# Mutating a minibinder against an MmcB-related protein

The target is the DNA repair protein MmcB-related protein from Pseudomonadota.

Target sequence: MDVIIELAPSRPETTLAVTRGAARLLVDLGYAPLAEVTLPNGRRADLMALGPKGDVLIVEVKSGLEDFRVDRKWGDYAPFCDAFYFAVAPSFPDGILPEDPGLLVADGFGGAVVREAPLTPLAPARRKALTLAFGRLAAWRAAGVNAERLSL

Starting binder sequence: MSEEEILEEYSEEEAKKVIEEVKKRIKEMEKRGAKFTPEERKLVDEMMKVKTKKEALKLLRDMEEKVEKSKKKKTPILLLVLRDYIRIEKAAQ

The predicted pose of the binder on its target:
Amino acid sequence: MDVIIELAPSRPETTLAVTRGAARLLVDLGYAPLAEVTLPNGRRADLMALGPKGDVLIVEVKSGLEDFRVDRKWGDYAPFCDAFYFAVAPSFPDGILPEDPGLLVADGFGGAVVREAPLTPLAPARRKALTLAFGRLAAWRAAGVNAERLSL
Amino acid sequence: MSEEEILEEYSEEEAKKVIEEVKKRIKEMEKRGAKFTPEERKLVDEMMKVKTKKEALKLLRDMEEKVEKSKKKKTPILLLVLRDYIRIEKAAQ
């Protein structure tokens, strides 16, 4: 019999702050991030980032306790990145998220890597397709196309 | 308001609560295998000795100044934790 525990809802300002700080961290590490990227399987990545050597990161932001159940499906992102990270506020409780992925902590001004993600290299054909799609999406957004709804 | 300005306005009791929550959180992160650089370990050791609002403010300012002057903009984990708990205490008011 499951006990229903009342959880505090995530705060939009915390989610935005963590996303911004995570993106800043990715830039500082040499990655080019895009936010709100819809993947070919229909999942929406909070951040997807392309490195200078073609490595691909996905970062999922977790800001509220109600999010923790949903993340048992983080494996759905693995086909689309070389490494997967959760990004959380510094006060986010331990023991909620899976420990296999990497972990970032961030606030509105920056972030830090707490745990390095294991690498699961993309197959060469998948890397080529994702890199091209990433570049096209970035170009559409830069040109002012209604890119928020575009997907890879 | 900046986290520095918020902390300056705290009573000593509010500041001590933040200090203890930060120490507790850092210890839990270490227990879970958080990766601290040697420079970050020095900051954590300094934080564990902090007992007063004045001492916490000094450490906060020192970390913020170091980040502002750094080309690489490496933000210490402790700075992120301290800033977050300062704002958490503010929101509880």

All structures and outcomes described here are computational predictions about the interface, not measurements.

## Trial 1: K72L

K72L puts leucine in place of a binder loop lysine that only grazes the target's Asp28. The variant ranks higher and becomes the working design. Leu72 makes the same marginal contact with Asp28, so the contacts do not explain the gain.

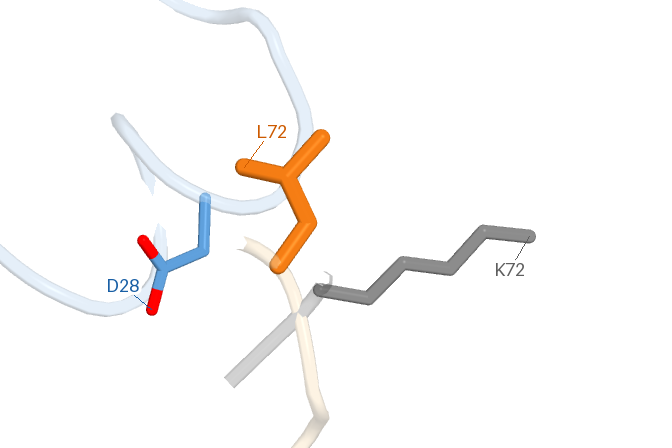
K72L beside target Asp28, with the old side chain in gray, the new one in orange and target residues in blue. Throughout, dashed lines are the polar contacts of just the one model drawn; the text follows the consensus of the predictions, so the two can differ.

## Trial 2: V81L

Val81, in the binder's fifth helix, rests against target Pro90, and V81L lengthens it by one carbon. The mutation is predicted to impair binding severely, so valine stays. The binder adopts a different pose, in which Leu81 has no consistent partner. Leucine is also hydrophobic, so the likely problem is its size or shape.

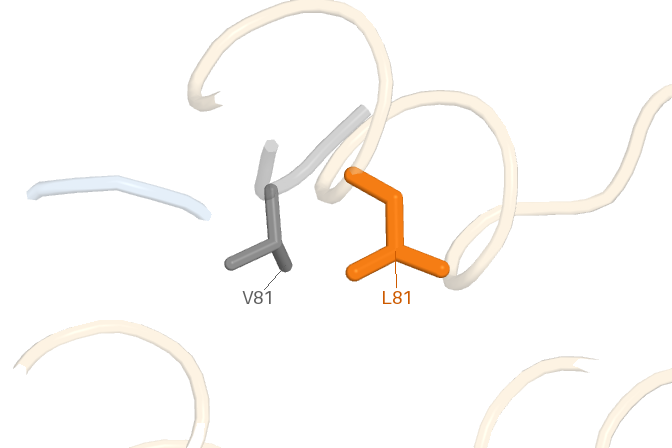
V81L, with the old binder superposed on the new pose and no target residue near enough to draw.

## Trial 3: R83Y

On the same helix, R83Y replaces an arginine that forms a salt bridge with target Asp107. This variant ranks far lower and is dropped. The binder can no longer be placed on the target with confidence. Tyrosine has no positive charge to offer the aspartate, and losing that pairing is a plausible cause.

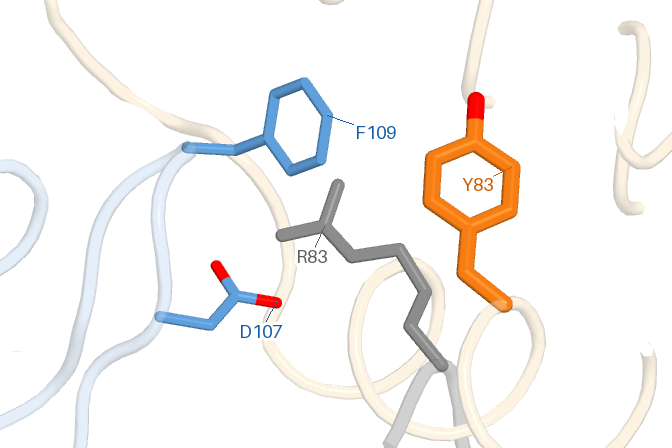
R83Y with target Asp107 and Phe109.

## Trial 4: I88F

The binder's Ile88 just brushes target Ser91, and I88F gives it an aromatic ring. Predicted binding falls sharply, and isoleucine is retained. No reliable pose emerges. So slight an original contact explains little, though the rigid ring may be hard to accommodate at the interface edge or within the binder.

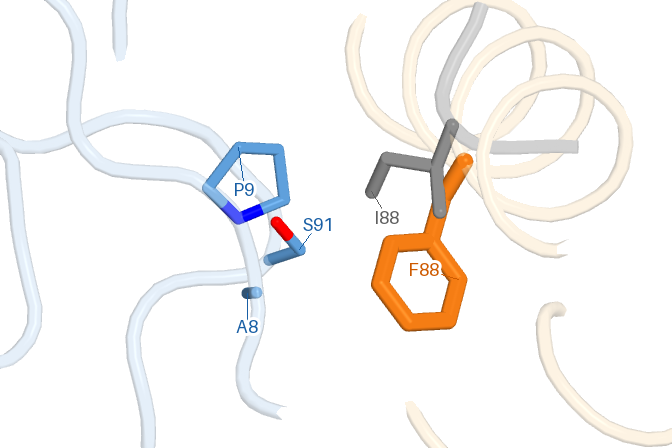
I88F with target Ala8, Pro9 and Ser91.

## Trial 5: R32S

Arg32, in the binder's second helix, lies against target Asp94 and forms a salt bridge with Glu99. R32S shortens it to serine. The result ranks far below the working design and is discarded. Its placement on the target is uncertain, probably because serine supplies neither the charge nor the reach for those contacts.

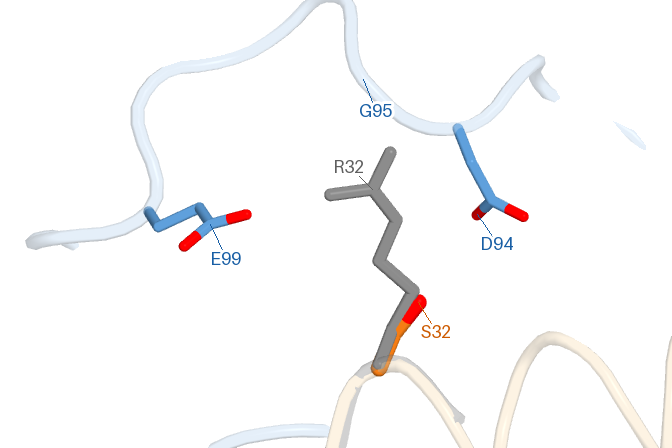
R32S, superposed on the earlier pose, with target Asp94, Gly95 and Glu99.

## Trial 6: R32K

R32K swaps the same arginine for lysine, keeping a positive charge at the position that contacts target Asp94 and Glu99. It too ranks far lower and is set aside. The binder docks differently, with Lys32 against target Pro90, Phe92 and Val105, hydrogen bonded to the Phe92 backbone and paired with Asp94. These new contacts evidently do not compensate. Charge alone seems insufficient, and the Glu99 bridge may need arginine's longer reach and broad guanidinium group.

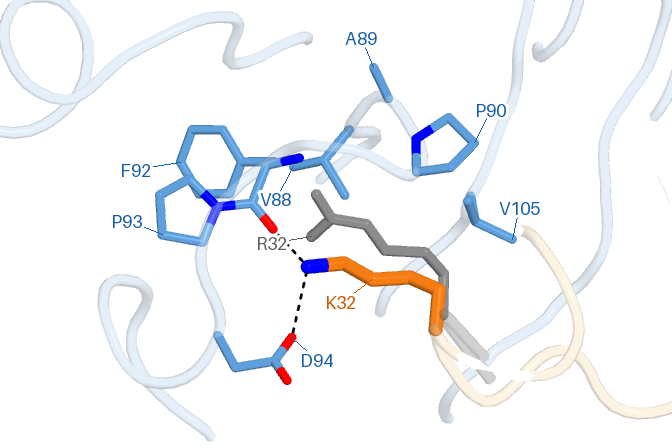
R32K, with the old binder superposed on the new pose, among target residues including Pro90, Phe92, Asp94 and Val105.

## Trial 7: R32M

With R32M, a long, flexible, uncharged side chain replaces the arginine beside target Asp94 and Glu99. The mutation is predicted to impair binding greatly and is not kept. There is no dependable pose to inspect. Methionine could mimic arginine's aliphatic stem but cannot form a salt bridge, which suggests that packing alone is also insufficient.

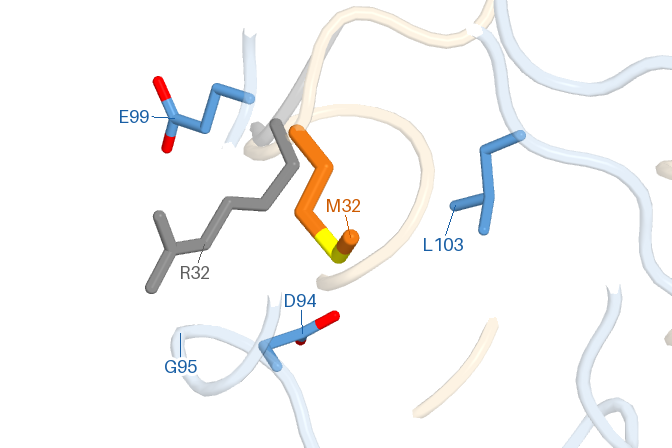
R32M, superposed on the earlier pose, with target Asp94, Gly95, Glu99 and Leu103.

## Trial 8: R32Y

R32Y presents a ring and a hydroxyl where arginine meets target Asp94 and Glu99. Again the variant ranks far lower, and Arg32 remains. The prediction settles on no trustworthy arrangement. Taken together, the four replacements suggest that this site needs arginine's combination of length, charge and hydrogen bonding geometry.

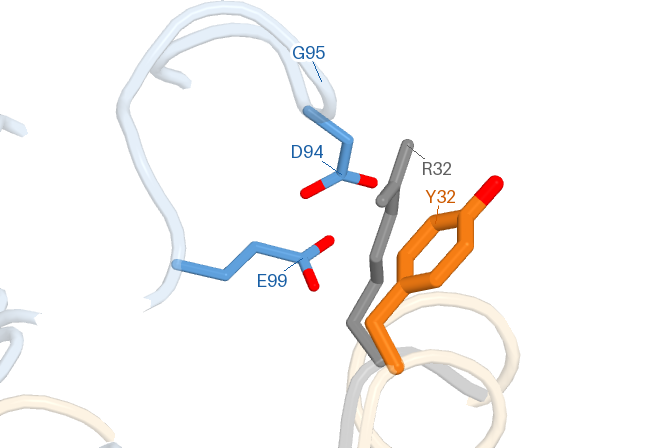
R32Y, superposed on the earlier pose, with target Asp94, Gly95 and Glu99.

## Trial 9: R25K

Arg25, also in the second helix, hydrogen bonds to the backbone of target Pro90 and Phe92 and forms a salt bridge with Asp94. R25K converts it to lysine. This is predicted to improve binding, and it joins K72L in the working design.

Lys25 keeps the Phe92 bond and the Asp94 bridge, gives up the Pro90 bond, and settles against Ser91 and Asp94. The slimmer side chain may fit this target loop more closely. The same exchange was costly at position 32, so how conservative it is depends on the site.

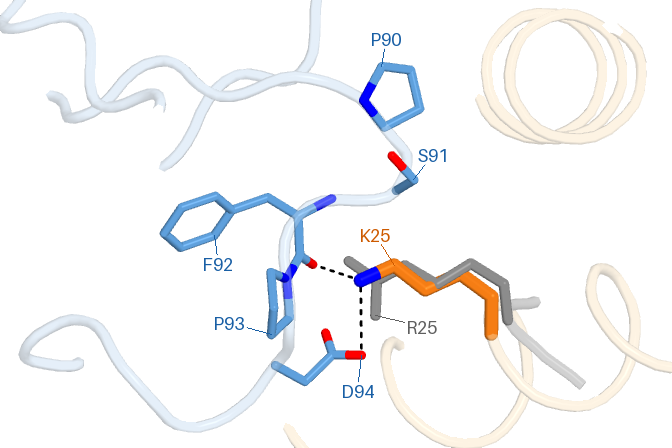
R25K with the target loop from Pro90 to Asp94.

## Trial 10: V81L

V81L is now made with Lys25 present, again replacing the valine that rests on target Pro90. It ranks far lower than the working design, which keeps Val81. This time Leu81 still touches Pro90, so the contacts do not account for the loss. The penalty in both backgrounds suggests that leucine's shape suits the position poorly.

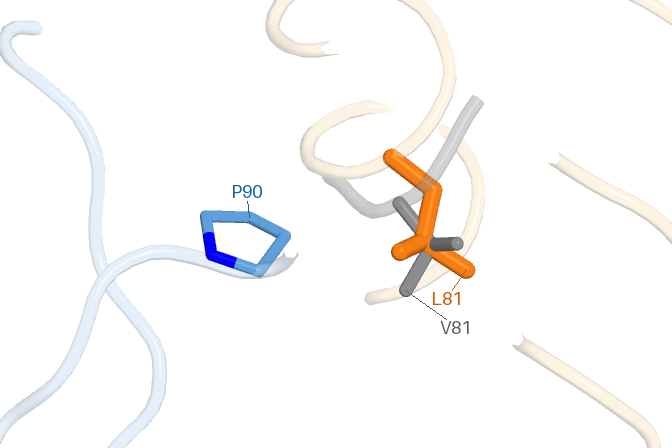
V81L with target Pro90.

## Trial 11: K74Q

K74Q puts a neutral amide on a binder loop position whose lysine scarcely reaches target Leu29. The variant ranks higher, and the mutation is carried forward. Gln74 lies against target Ala112 and hydrogen bonds to the backbone of Val113, while the binder's Thr75 gains a backbone-to-backbone hydrogen bond with target Gly111. An amide can both donate and accept hydrogen bonds, which suits exposed backbone, and it probably helps seat the loop along this target strand.

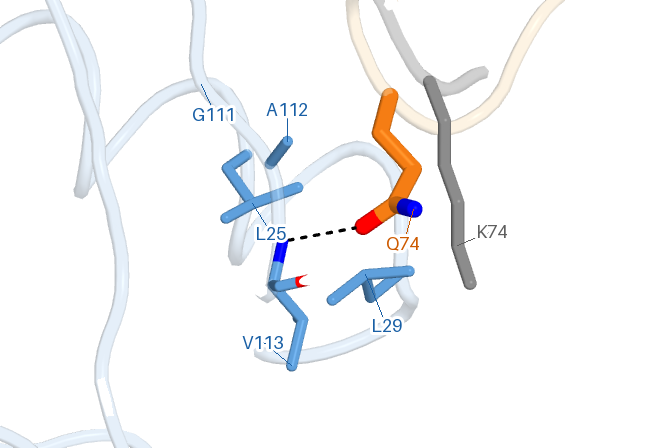
K74Q with target Leu25, Leu29, Gly111, Ala112 and Val113.

## Trial 12: E28K

The binder's Glu28 sits against target Asp94, bringing two negative charges together, and E28K reverses its charge. The ranking is essentially unchanged, so Glu28 stays. Lys28 only skims Asp94. Elsewhere, binder Lys25 gains a hydrogen bond to the target's Pro90 backbone but loses its packing against Asp94, and binder Leu80 picks up target Ala106. Any relief of repulsion may be offset by lost packing, and no new salt bridge forms.

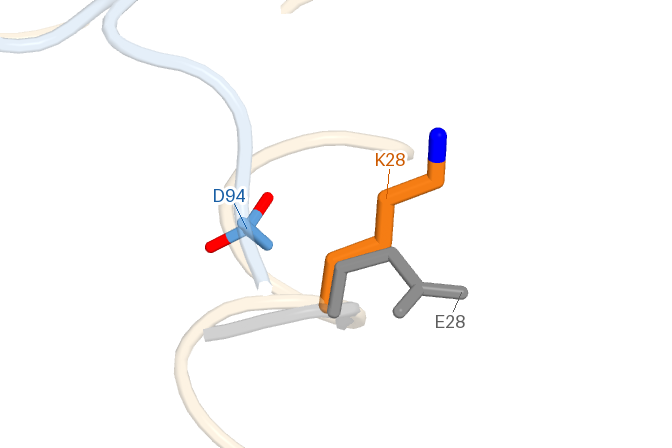
E28K with target Asp94.

## Trial 13: K73Y

Lys73, in the binder loop, makes glancing contact with target Leu25, Asp28 and Leu29. K73Y replaces it with tyrosine. Predicted binding is strongly impaired, and the lysine is kept. Tyr73 finds no lasting contact and the pose shifts: binder Lys25 and Glu28 lose their packing against target Asp94, and binder Met29 comes off Val114. A loop mutation can apparently disturb the distant second helix by changing how the whole binder sits.

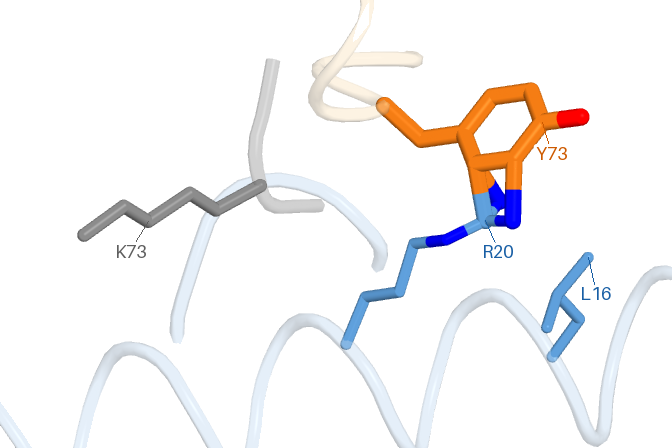
K73Y, with the old binder superposed on the new pose, near target Leu16 and Arg20.

## Trial 14: D84V

Asp84, in the binder's fifth helix, touches target Pro90 and hydrogen bonds to both the backbone and side chain of Ser91. D84V makes it nonpolar. The variant ranks far lower and is not retained. Its docking is unresolved. Valine's side chain cannot make either hydrogen bond, which probably removes an anchor on the target loop.

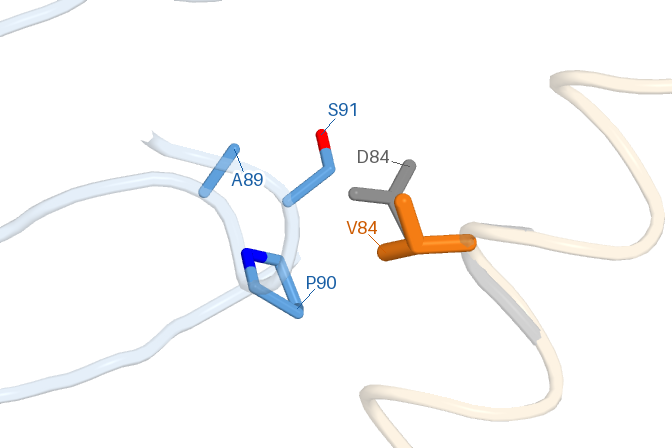
D84V, superposed on the earlier pose, with target Ala89, Pro90 and Ser91.

## Trial 15: V81A

V81A trims the binder valine that contacts target Pro90 to a single methyl group. A large loss of binding is predicted, leaving the working design as it was. No convincing pose is found. Alanine is probably too small to cover the proline, and with leucine also disfavored, the position appears to need a closely matched shape.

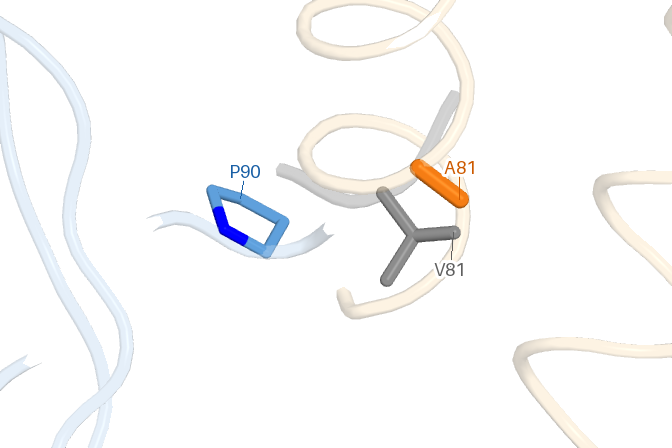
V81A, superposed on the earlier pose, with target Pro90.

## The final design

The best design carries K72L, R25K and K74Q. It ranks far higher than the starting binder, and its interface is predicted with confidence.

Final binder sequence: MSEEEILEEYSEEEAKKVIEEVKKKIKEMEKRGAKFTPEERKLVDEMMKVKTKKEALKLLRDMEEKVEKSKLKQTPILLLVLRDYIRIEKAAQ

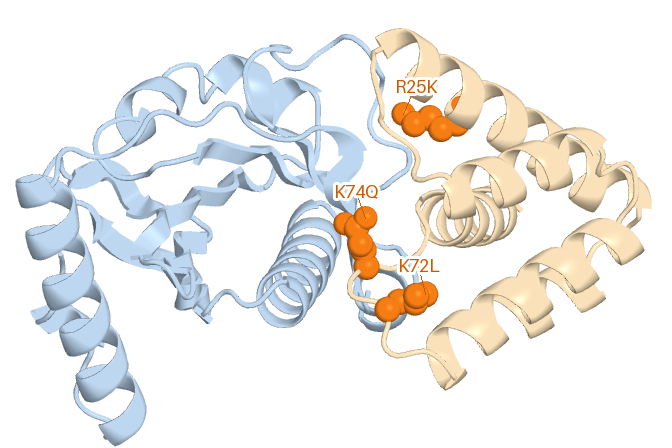
The final complex, with the target in pale blue, the binder in pale orange and side chains that differ from the start as orange spheres.

## What this target wants from a binder

Along the target's loop from Pro90 to Glu99, the predictions favor closely fitted binder side chains: lysine at 25 for Asp94 and the Phe92 backbone, arginine at 32 for Glu99, valine at 81 for Pro90, and aspartate at 84 for Ser91.

On the target's strands, they favor binder Arg83 opposite Asp107, and Gln74 bonding to the Val113 backbone. Binder Thr75 and Lys35 add backbone hydrogen bonds to Gly111 and Val114, respectively. The modelled packing also involves binder Leu80 in the patch around target Val105, Met29 and Ile77 on target Val114, and Tyr85 on target Ser91, although none of these was mutated. At the periphery, leucine is favored over lysine at binder position 72, for unclear reasons.

The predictions argue against replacing Arg32, even with lysine, resizing Val81, or removing the charged groups of Arg83 and Asp84. They also disfavor the aromatic residues tried at 73 and 88, however light the original contacts, and show no benefit from reversing the charge at 28.